# Exploring a minibinder interface with ribosomal protein uL24

The target is archaeal uL24, a protein of the large ribosomal subunit. Every structure and binding outcome described here comes from computational prediction, not measurement.

Target sequence: MTRPGKSRKMAHEAPNHRKSDAVRATLSPELRERVRSRSVRVRKNDSVRVLRGEFKGVEGKVTKVLTDVGRITIEGVTREKIAGGTVPVKIHVSNVMVNNLNLDDKWRRQVLEKTS

Starting minibinder, 74 residues: SRIRRAFRRFKRRYRGGIPFKNYYILLRNFFERRGMREHAEYAEKLYEKYRGIKDPKEQFRLFLEEIERYVESQ

Predicted complex (target, then binder):
Amino acid sequence: MTRPGKSRKMAHEAPNHRKSDAVRATLSPELRERVRSRSVRVRKNDSVRVLRGEFKGVEGKVTKVLTDVGRITIEGVTREKIAGGTVPVKIHVSNVMVNNLNLDDKWRRQVLEKTS
Amino acid sequence: SRIRRAFRRFKRRYRGGIPFKNYYILLRNFFERRGMREHAEYAEKLYEKYRGIKDPKEQFRLFLEEIERYVESQ
Repeated sequence: MTRPGKSRKMAHEAPNHRKSDAVRATLSPELRERVRSRSVRVRKNDSVRVLRGEFKGVEGKVTKVLTDVGRITIEGVTREKIAGGTVPVKIHVSNVMVNNLNLDDKWRRQVLEKTS
Repeated sequence: SRIRRAFRRFKRRYRGGIPFKNYYILLRNFFERRGMREHAEYAEKLYEKYRGIKDPKEQFRLFLEEIERYVESQ
């Protein structure tokens, strides 16, 4: 007779192209009003302020975004390595606030204008 | 002295490539975490003294010279 389950399907192979959303950080109050969003995906050359921890109050431009671990590095923020030399400090995005956006990218501008 | 040892440790921990404003902030936080409020206030006063200098290298050099002198006088 008929076999009803012809169907070991691969219906769930659609990848999630939004893995970079793991690096969303809050926007400053001024930016929230202009963009009408509470947060943004952090990008290189955004300006941020660290909100808490050892680096509380530090400001600077984002130099690297580490999507896998949700962290960023900030221009000129380094510390001494155990083996000597210096390394950039990796700061989790939950501890930063974006206070100036890099709008060099047309697609980013368009996306942000749509949500405003 | 206690502040001299603390400042020596601070300089060793935060070396190389740190912009002037961030260096001041880290130094202020370092003193505050150690209960050295008067030294943190002095660092802030010194930061305000030199923040208007246009040449970043000169700005930072002057700050460092004066903070070193201050620490040694304590």

The site spans strands and loops around target residues G53 to E59 and G76 to E80, plus T86. It combines nonpolar side chains, acidic glutamates and accessible backbone. The binder faces it with helix 1, helix 2 and the loop between them. All mutations are in the binder, and the starting design is the first running best.

## 1. L26K

Does L26K improve complementarity with the target?

Result: No, predicted binding worsens greatly. L26, on helix 2, rests against target F55 and V58, and with lysine there is no reliable pose. Burying a charge on this nonpolar patch is probably costly.

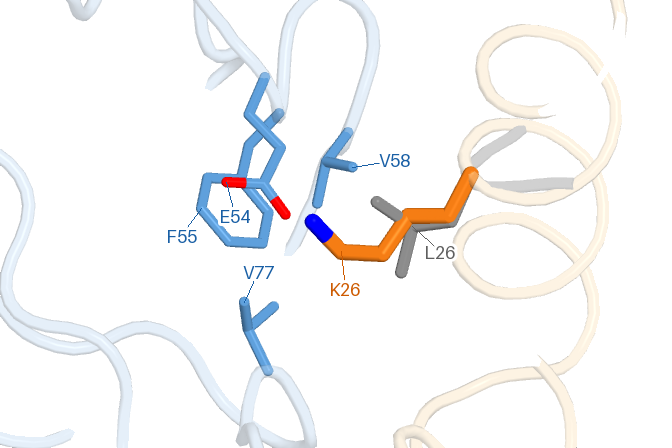
L26K laid onto the earlier pose, with the old side chain gray, the new one orange, and target E54, F55, V58 and V77 blue. Here and below, any dashes link polar atoms that lie close in one sampled model; the discussion ignores those that don't recur across predictions.

## 2. R12K

If built, would the R12K variant beat the running best?

Result: Probably not; they are predicted to be even. Both residues only graze target E80 from helix 1, and the positive charge is preserved. R12 stays.

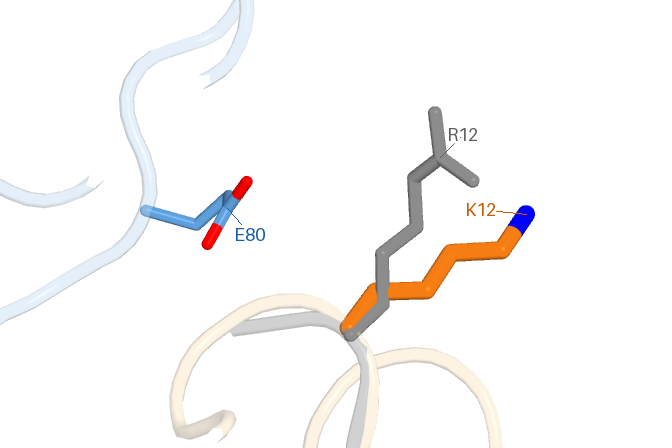
R12K with target E80.

## 3. N22V

Does the N22V variant lose or gain affinity?

Result: It loses predicted affinity. N22, on helix 2, lies against target V58 and hydrogen-bonds to the backbone of target E59. Valine's side chain cannot form that bond, but the variant's placement is too uncertain to establish the cause.

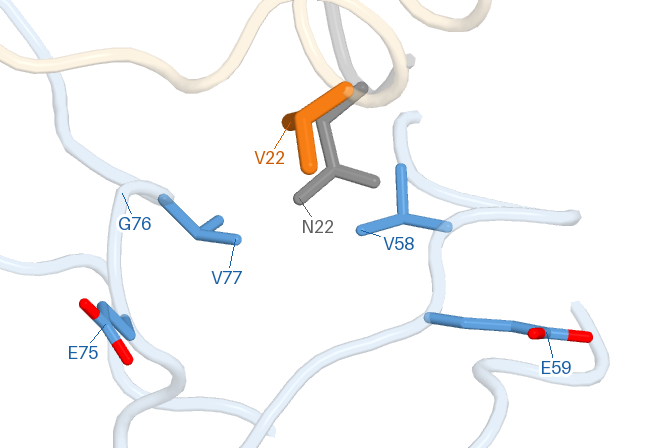
N22V with target V58, E59, E75, G76 and V77.

## 4. Y14F

Does the Y14F variant bind less or more avidly than the running best?

Result: About equally, as modelled. Removing the hydroxyl from this helix 1 residue costs a hydrogen bond to target E54, but the ring still meets target F55, and binder R33 gains contact with target E54. The hydroxyl seems dispensable, though Y14 is retained.

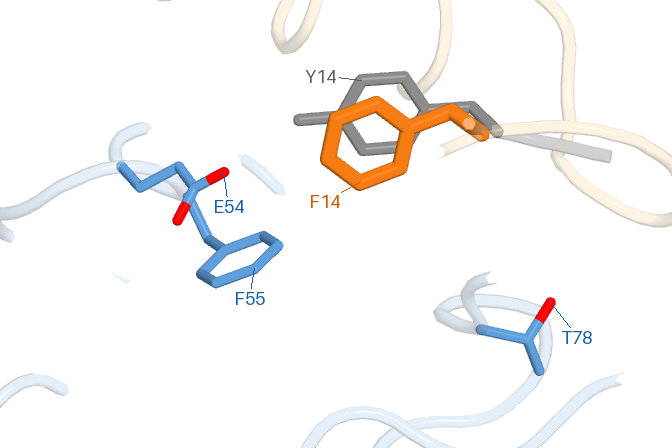
Y14F with target E54, F55 and T78.

## 5. N22Q

If the running best acquires N22Q, which way does binding move?

Result: Downward, the prediction says. Glutamine keeps the amide but adds a carbon, and no dependable pose emerges. The extra reach may spoil the fit that asparagine has with target V58 and the E59 backbone.

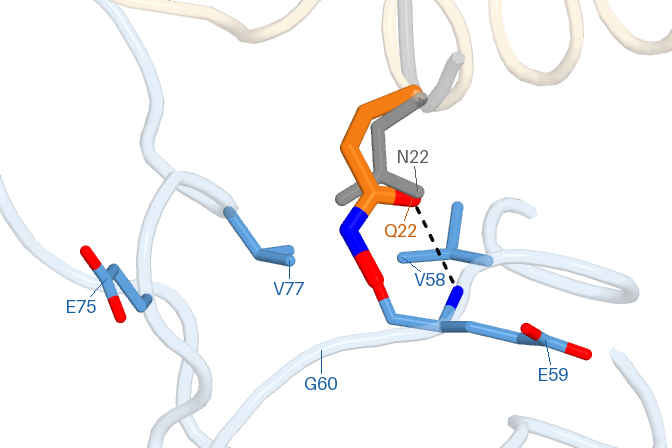
N22Q with target V58, E59, G60, E75 and V77.

## 6. N29Y

Does N29Y make the interface more complementary?

Result: No, computed binding worsens. N29, on helix 2, hydrogen-bonds to the backbone of target E54 and K56. The variant cannot be placed with confidence, perhaps because a bulky ring cannot reproduce the small amide's bonds.

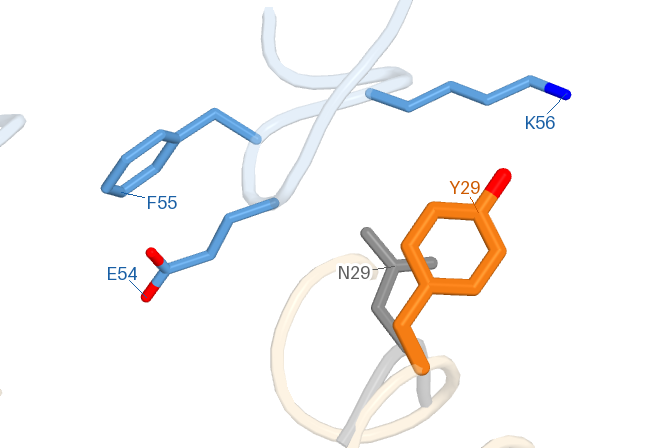
N29Y laid onto the earlier pose, with target E54, F55 and K56.

## 7. K21L

Would a K21L variant outdo the running best?

Result: Probably not; it is predicted to fall short. K21, on helix 2, only brushes target E59, yet leucine leaves the pose uncertain. So light a contact does not explain the loss, although attraction between the opposite charges may matter.

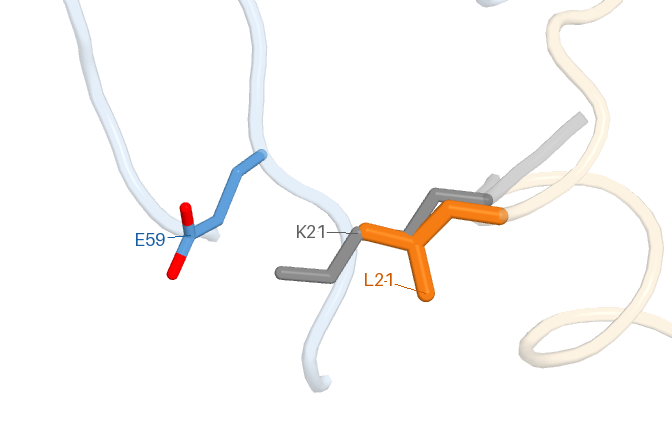
K21L with target E59.

## 8. N22D

Is affinity lost or gained with N22D?

Result: Predicted affinity is lost, and no clear pose remains. Unlike asparagine, aspartate has no side-chain donor to offer the backbone of target E59. Its negative charge may also be unwelcome beside that glutamate.

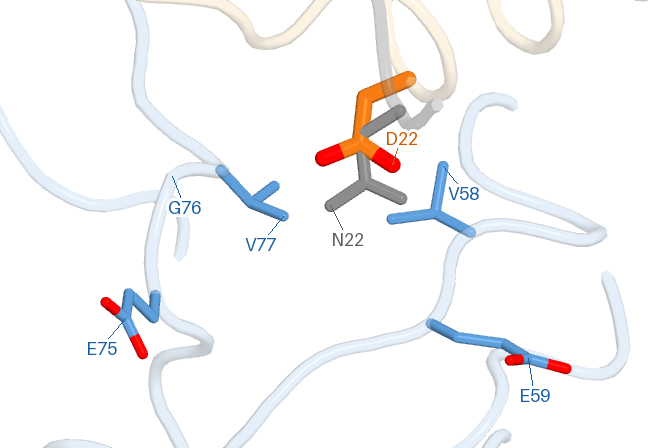
N22D with target V58, E59, E75, G76 and V77.

## 9. L26V

Does the L26V variant hold the target less or more avidly?

Result: More avidly, by prediction, and it becomes the running best. Valine keeps leucine's contact with target F55 and gives up the one with V58. Binder R13 now meets target R79, binder I18 meets target T78, and binder N22 moves its hydrogen bond from the backbone of target E59 to that of G76. A smaller nonpolar side chain may let the binder settle into a better position.

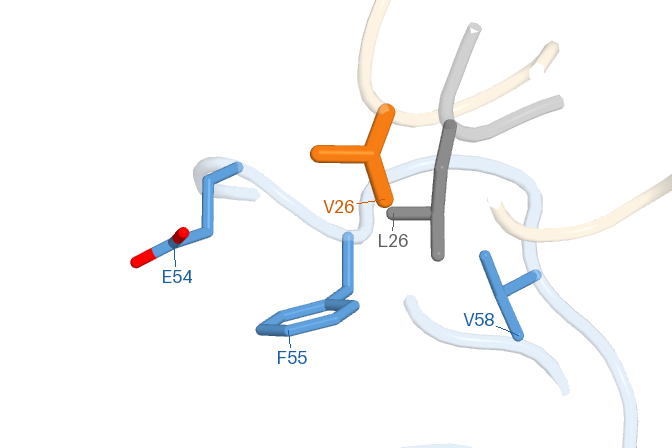
L26V with target E54, F55 and V58.

## 10. N29F

Where would binding go if the running best took on N29F?

Result: Sharply downward, in the prediction. Phenylalanine has no polar group to replace N29's bonds to the backbone of target E54 and K56, and the complex is no longer reliably modelled. As with tyrosine, lost bonds and added bulk are both plausible causes.

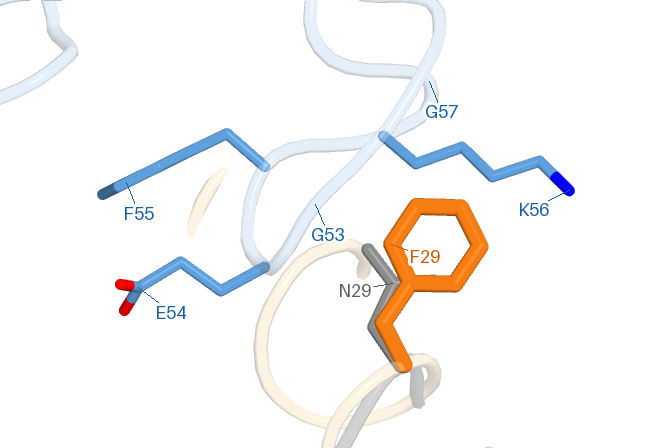
N29F laid onto the earlier pose, with target G53, E54, F55, K56 and G57.

## 11. G17D

Does G17D improve the fit to the target?

Result: No, modelled binding worsens. In the binder's loop, the G17 backbone hydrogen-bonds to target T78. Aspartate loses this bond and only skims target T86. Its size, or repulsion from nearby target E80, may displace the loop.

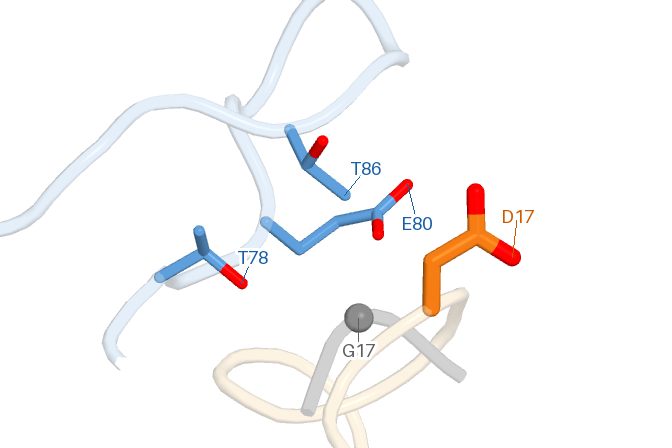
G17D with target T78, E80 and T86.

## 12. V26Y

Were the V26Y variant made, would it bind better than the running best?

Result: Probably not; it is expected to fall far short. V26 sits against target F55, whereas tyrosine yields no trustworthy pose. The ring is probably too large for a position where valine does better than leucine.

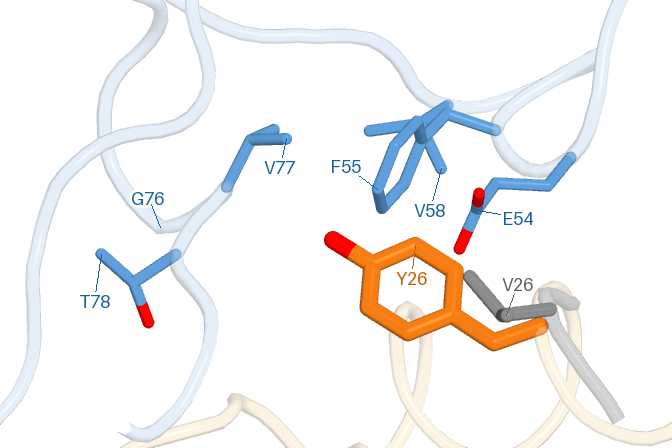
V26Y with target E54, F55, V58, G76, V77 and T78.

## 13. I18L

Does I18L cost or add affinity?

Result: It adds predicted affinity and joins L26V in the running best. In the loop, I18 presses on target T78, while leucine lightly touches target F55, G76, V77 and T78. Binder R13 loses its packing with target R79. Leucine's shape may suit this surface better, but these light contacts do not clearly explain the gain.

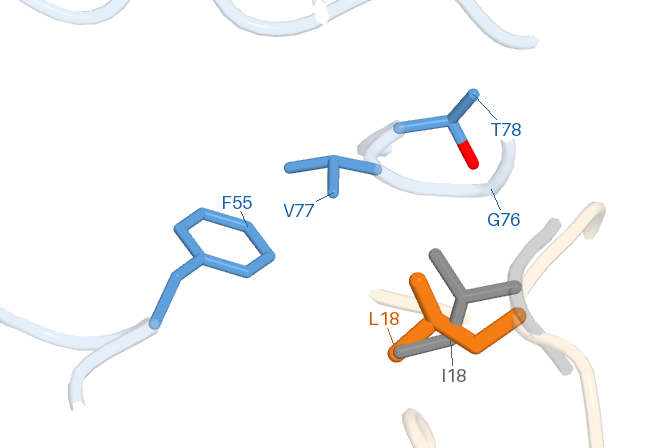
I18L with target F55, G76, V77 and T78.

## 14. P19L

Is the P19L variant a less or more avid binder?

Result: Far less avid, as computed. Loop residue P19 lies against target G76, which leucine hardly reaches. Binder N22 also loses its bond to that glycine's backbone, although binder R13 regains target R79. Proline's rigid ring may hold the approach to helix 2 in shape.

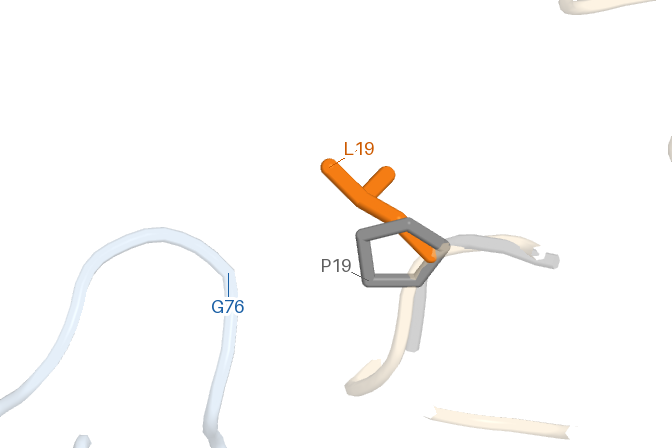
P19L with target G76.

## 15. N22E

Suppose the running best acquires N22E: how does binding shift?

Result: It is predicted to fall steeply. Glutamate keeps the contact with target V58 but loses the hydrogen bond to the target G76 backbone. It also brings negative charge near target E59 and E75, a likely source of repulsion.

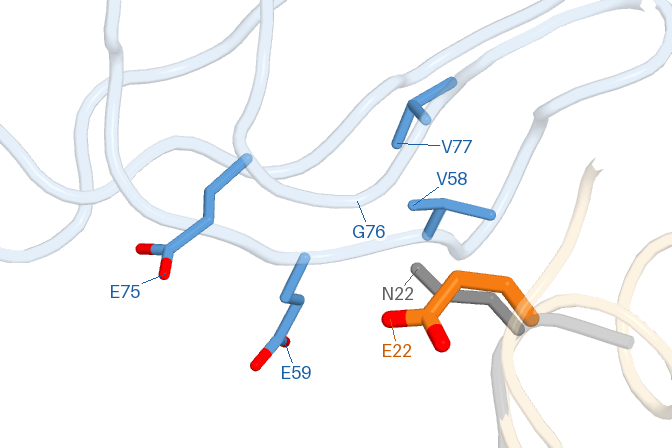
N22E with target V58, E59, E75, G76 and V77.

## 16. N22I

Does N22I improve complementarity at the interface?

Result: No, predicted binding is about unchanged, so N22 stays. Isoleucine also keeps target V58 and loses the G76 bond, while binder R13 gains contact with target R79 and the binder G16 backbone bonds to target E80. These gains may compensate, and the tie suggests that glutamate's charge matters more than the missing bond. Valine's poorer showing comes in the starting design, and the contacts do not explain the difference.

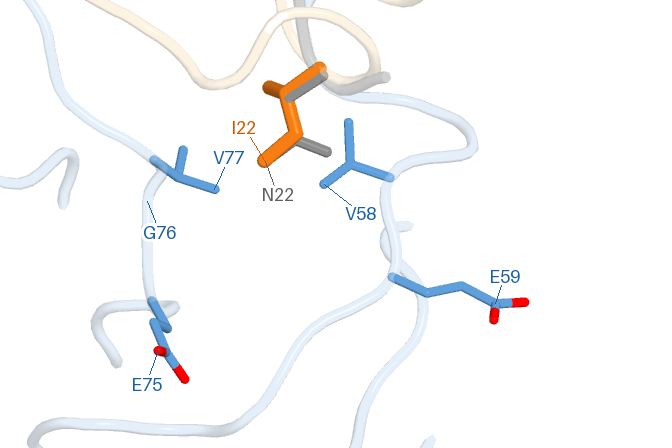
N22I with target V58, E59, E75, G76 and V77.

## 17. R15H

Would the R15H variant, once built, surpass the running best?

Result: Probably not; the prediction has them roughly level. Loop residue R15 forms a salt bridge with target E80, which histidine merely grazes, and binder R13 picks up target R79. The bridge may contribute little, or the new contact may offset its loss. R15 is kept.

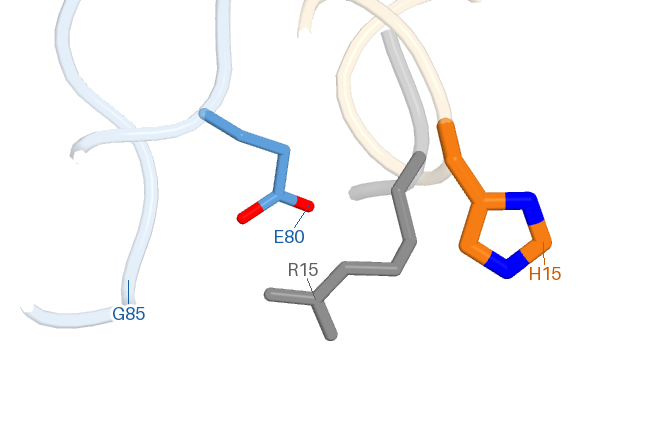
R15H with target E80 and G85.

## 18. G17A

Does the G17A variant lose or gain affinity against the running best?

Result: It gains predicted affinity and becomes the running best. By this stage, binder G17 has only glancing contact with target T78 and T86. Alanine restores the backbone hydrogen bond to target T78 and nestles against T78 and R79. A methyl group seems to add packing without aspartate's size or charge.

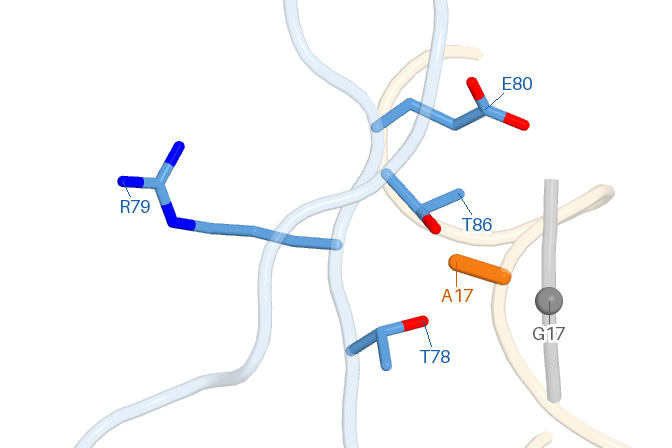
G17A with target T78, R79, E80 and T86.

## The overall best design

The best design carries G17A, I18L and L26V. It is predicted to bind far better than the starting design, with a confidently modelled interface.

Final sequence: SRIRRAFRRFKRRYRGALPFKNYYIVLRNFFERRGMREHAEYAEKLYEKYRGIKDPKEQFRLFLEEIERYVESQ

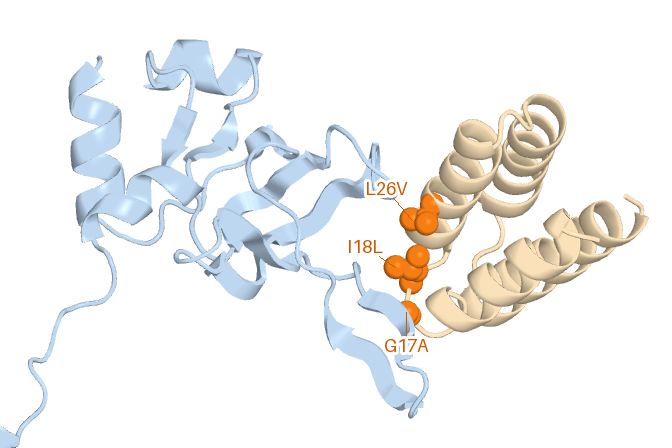
The final complex, with the target pale blue, the binder pale orange, and the side chains that differ from the start as orange spheres.

## What does this target want from a binder?

On binder helix 2, the predictions favor compact nonpolar packing beside small amides that bond to the target's backbone. V26 meets target F55 and I25 meets target G57 and V58, while N29 bonds to target E54 and K56, and N22 to target G76. Isoleucine is also tolerated at position 22 once L26V and I18L are present.

In the binder's loop, they favor alanine at 17, leucine at 18 and proline at 19, lying along target G76 to R79. The backbones of binder R13 and G16 bond to target E80, and an aromatic ring at binder position 14 covers target F55. Y14F, R12K and R15H each make little difference.

The predictions argue against lysine or tyrosine at binder position 26, aromatic rings at 29, and acidic side chains at 17 or 22. They also disfavor leucine in place of P19 or K21 and, at least in the starting design, valine or glutamine at 22.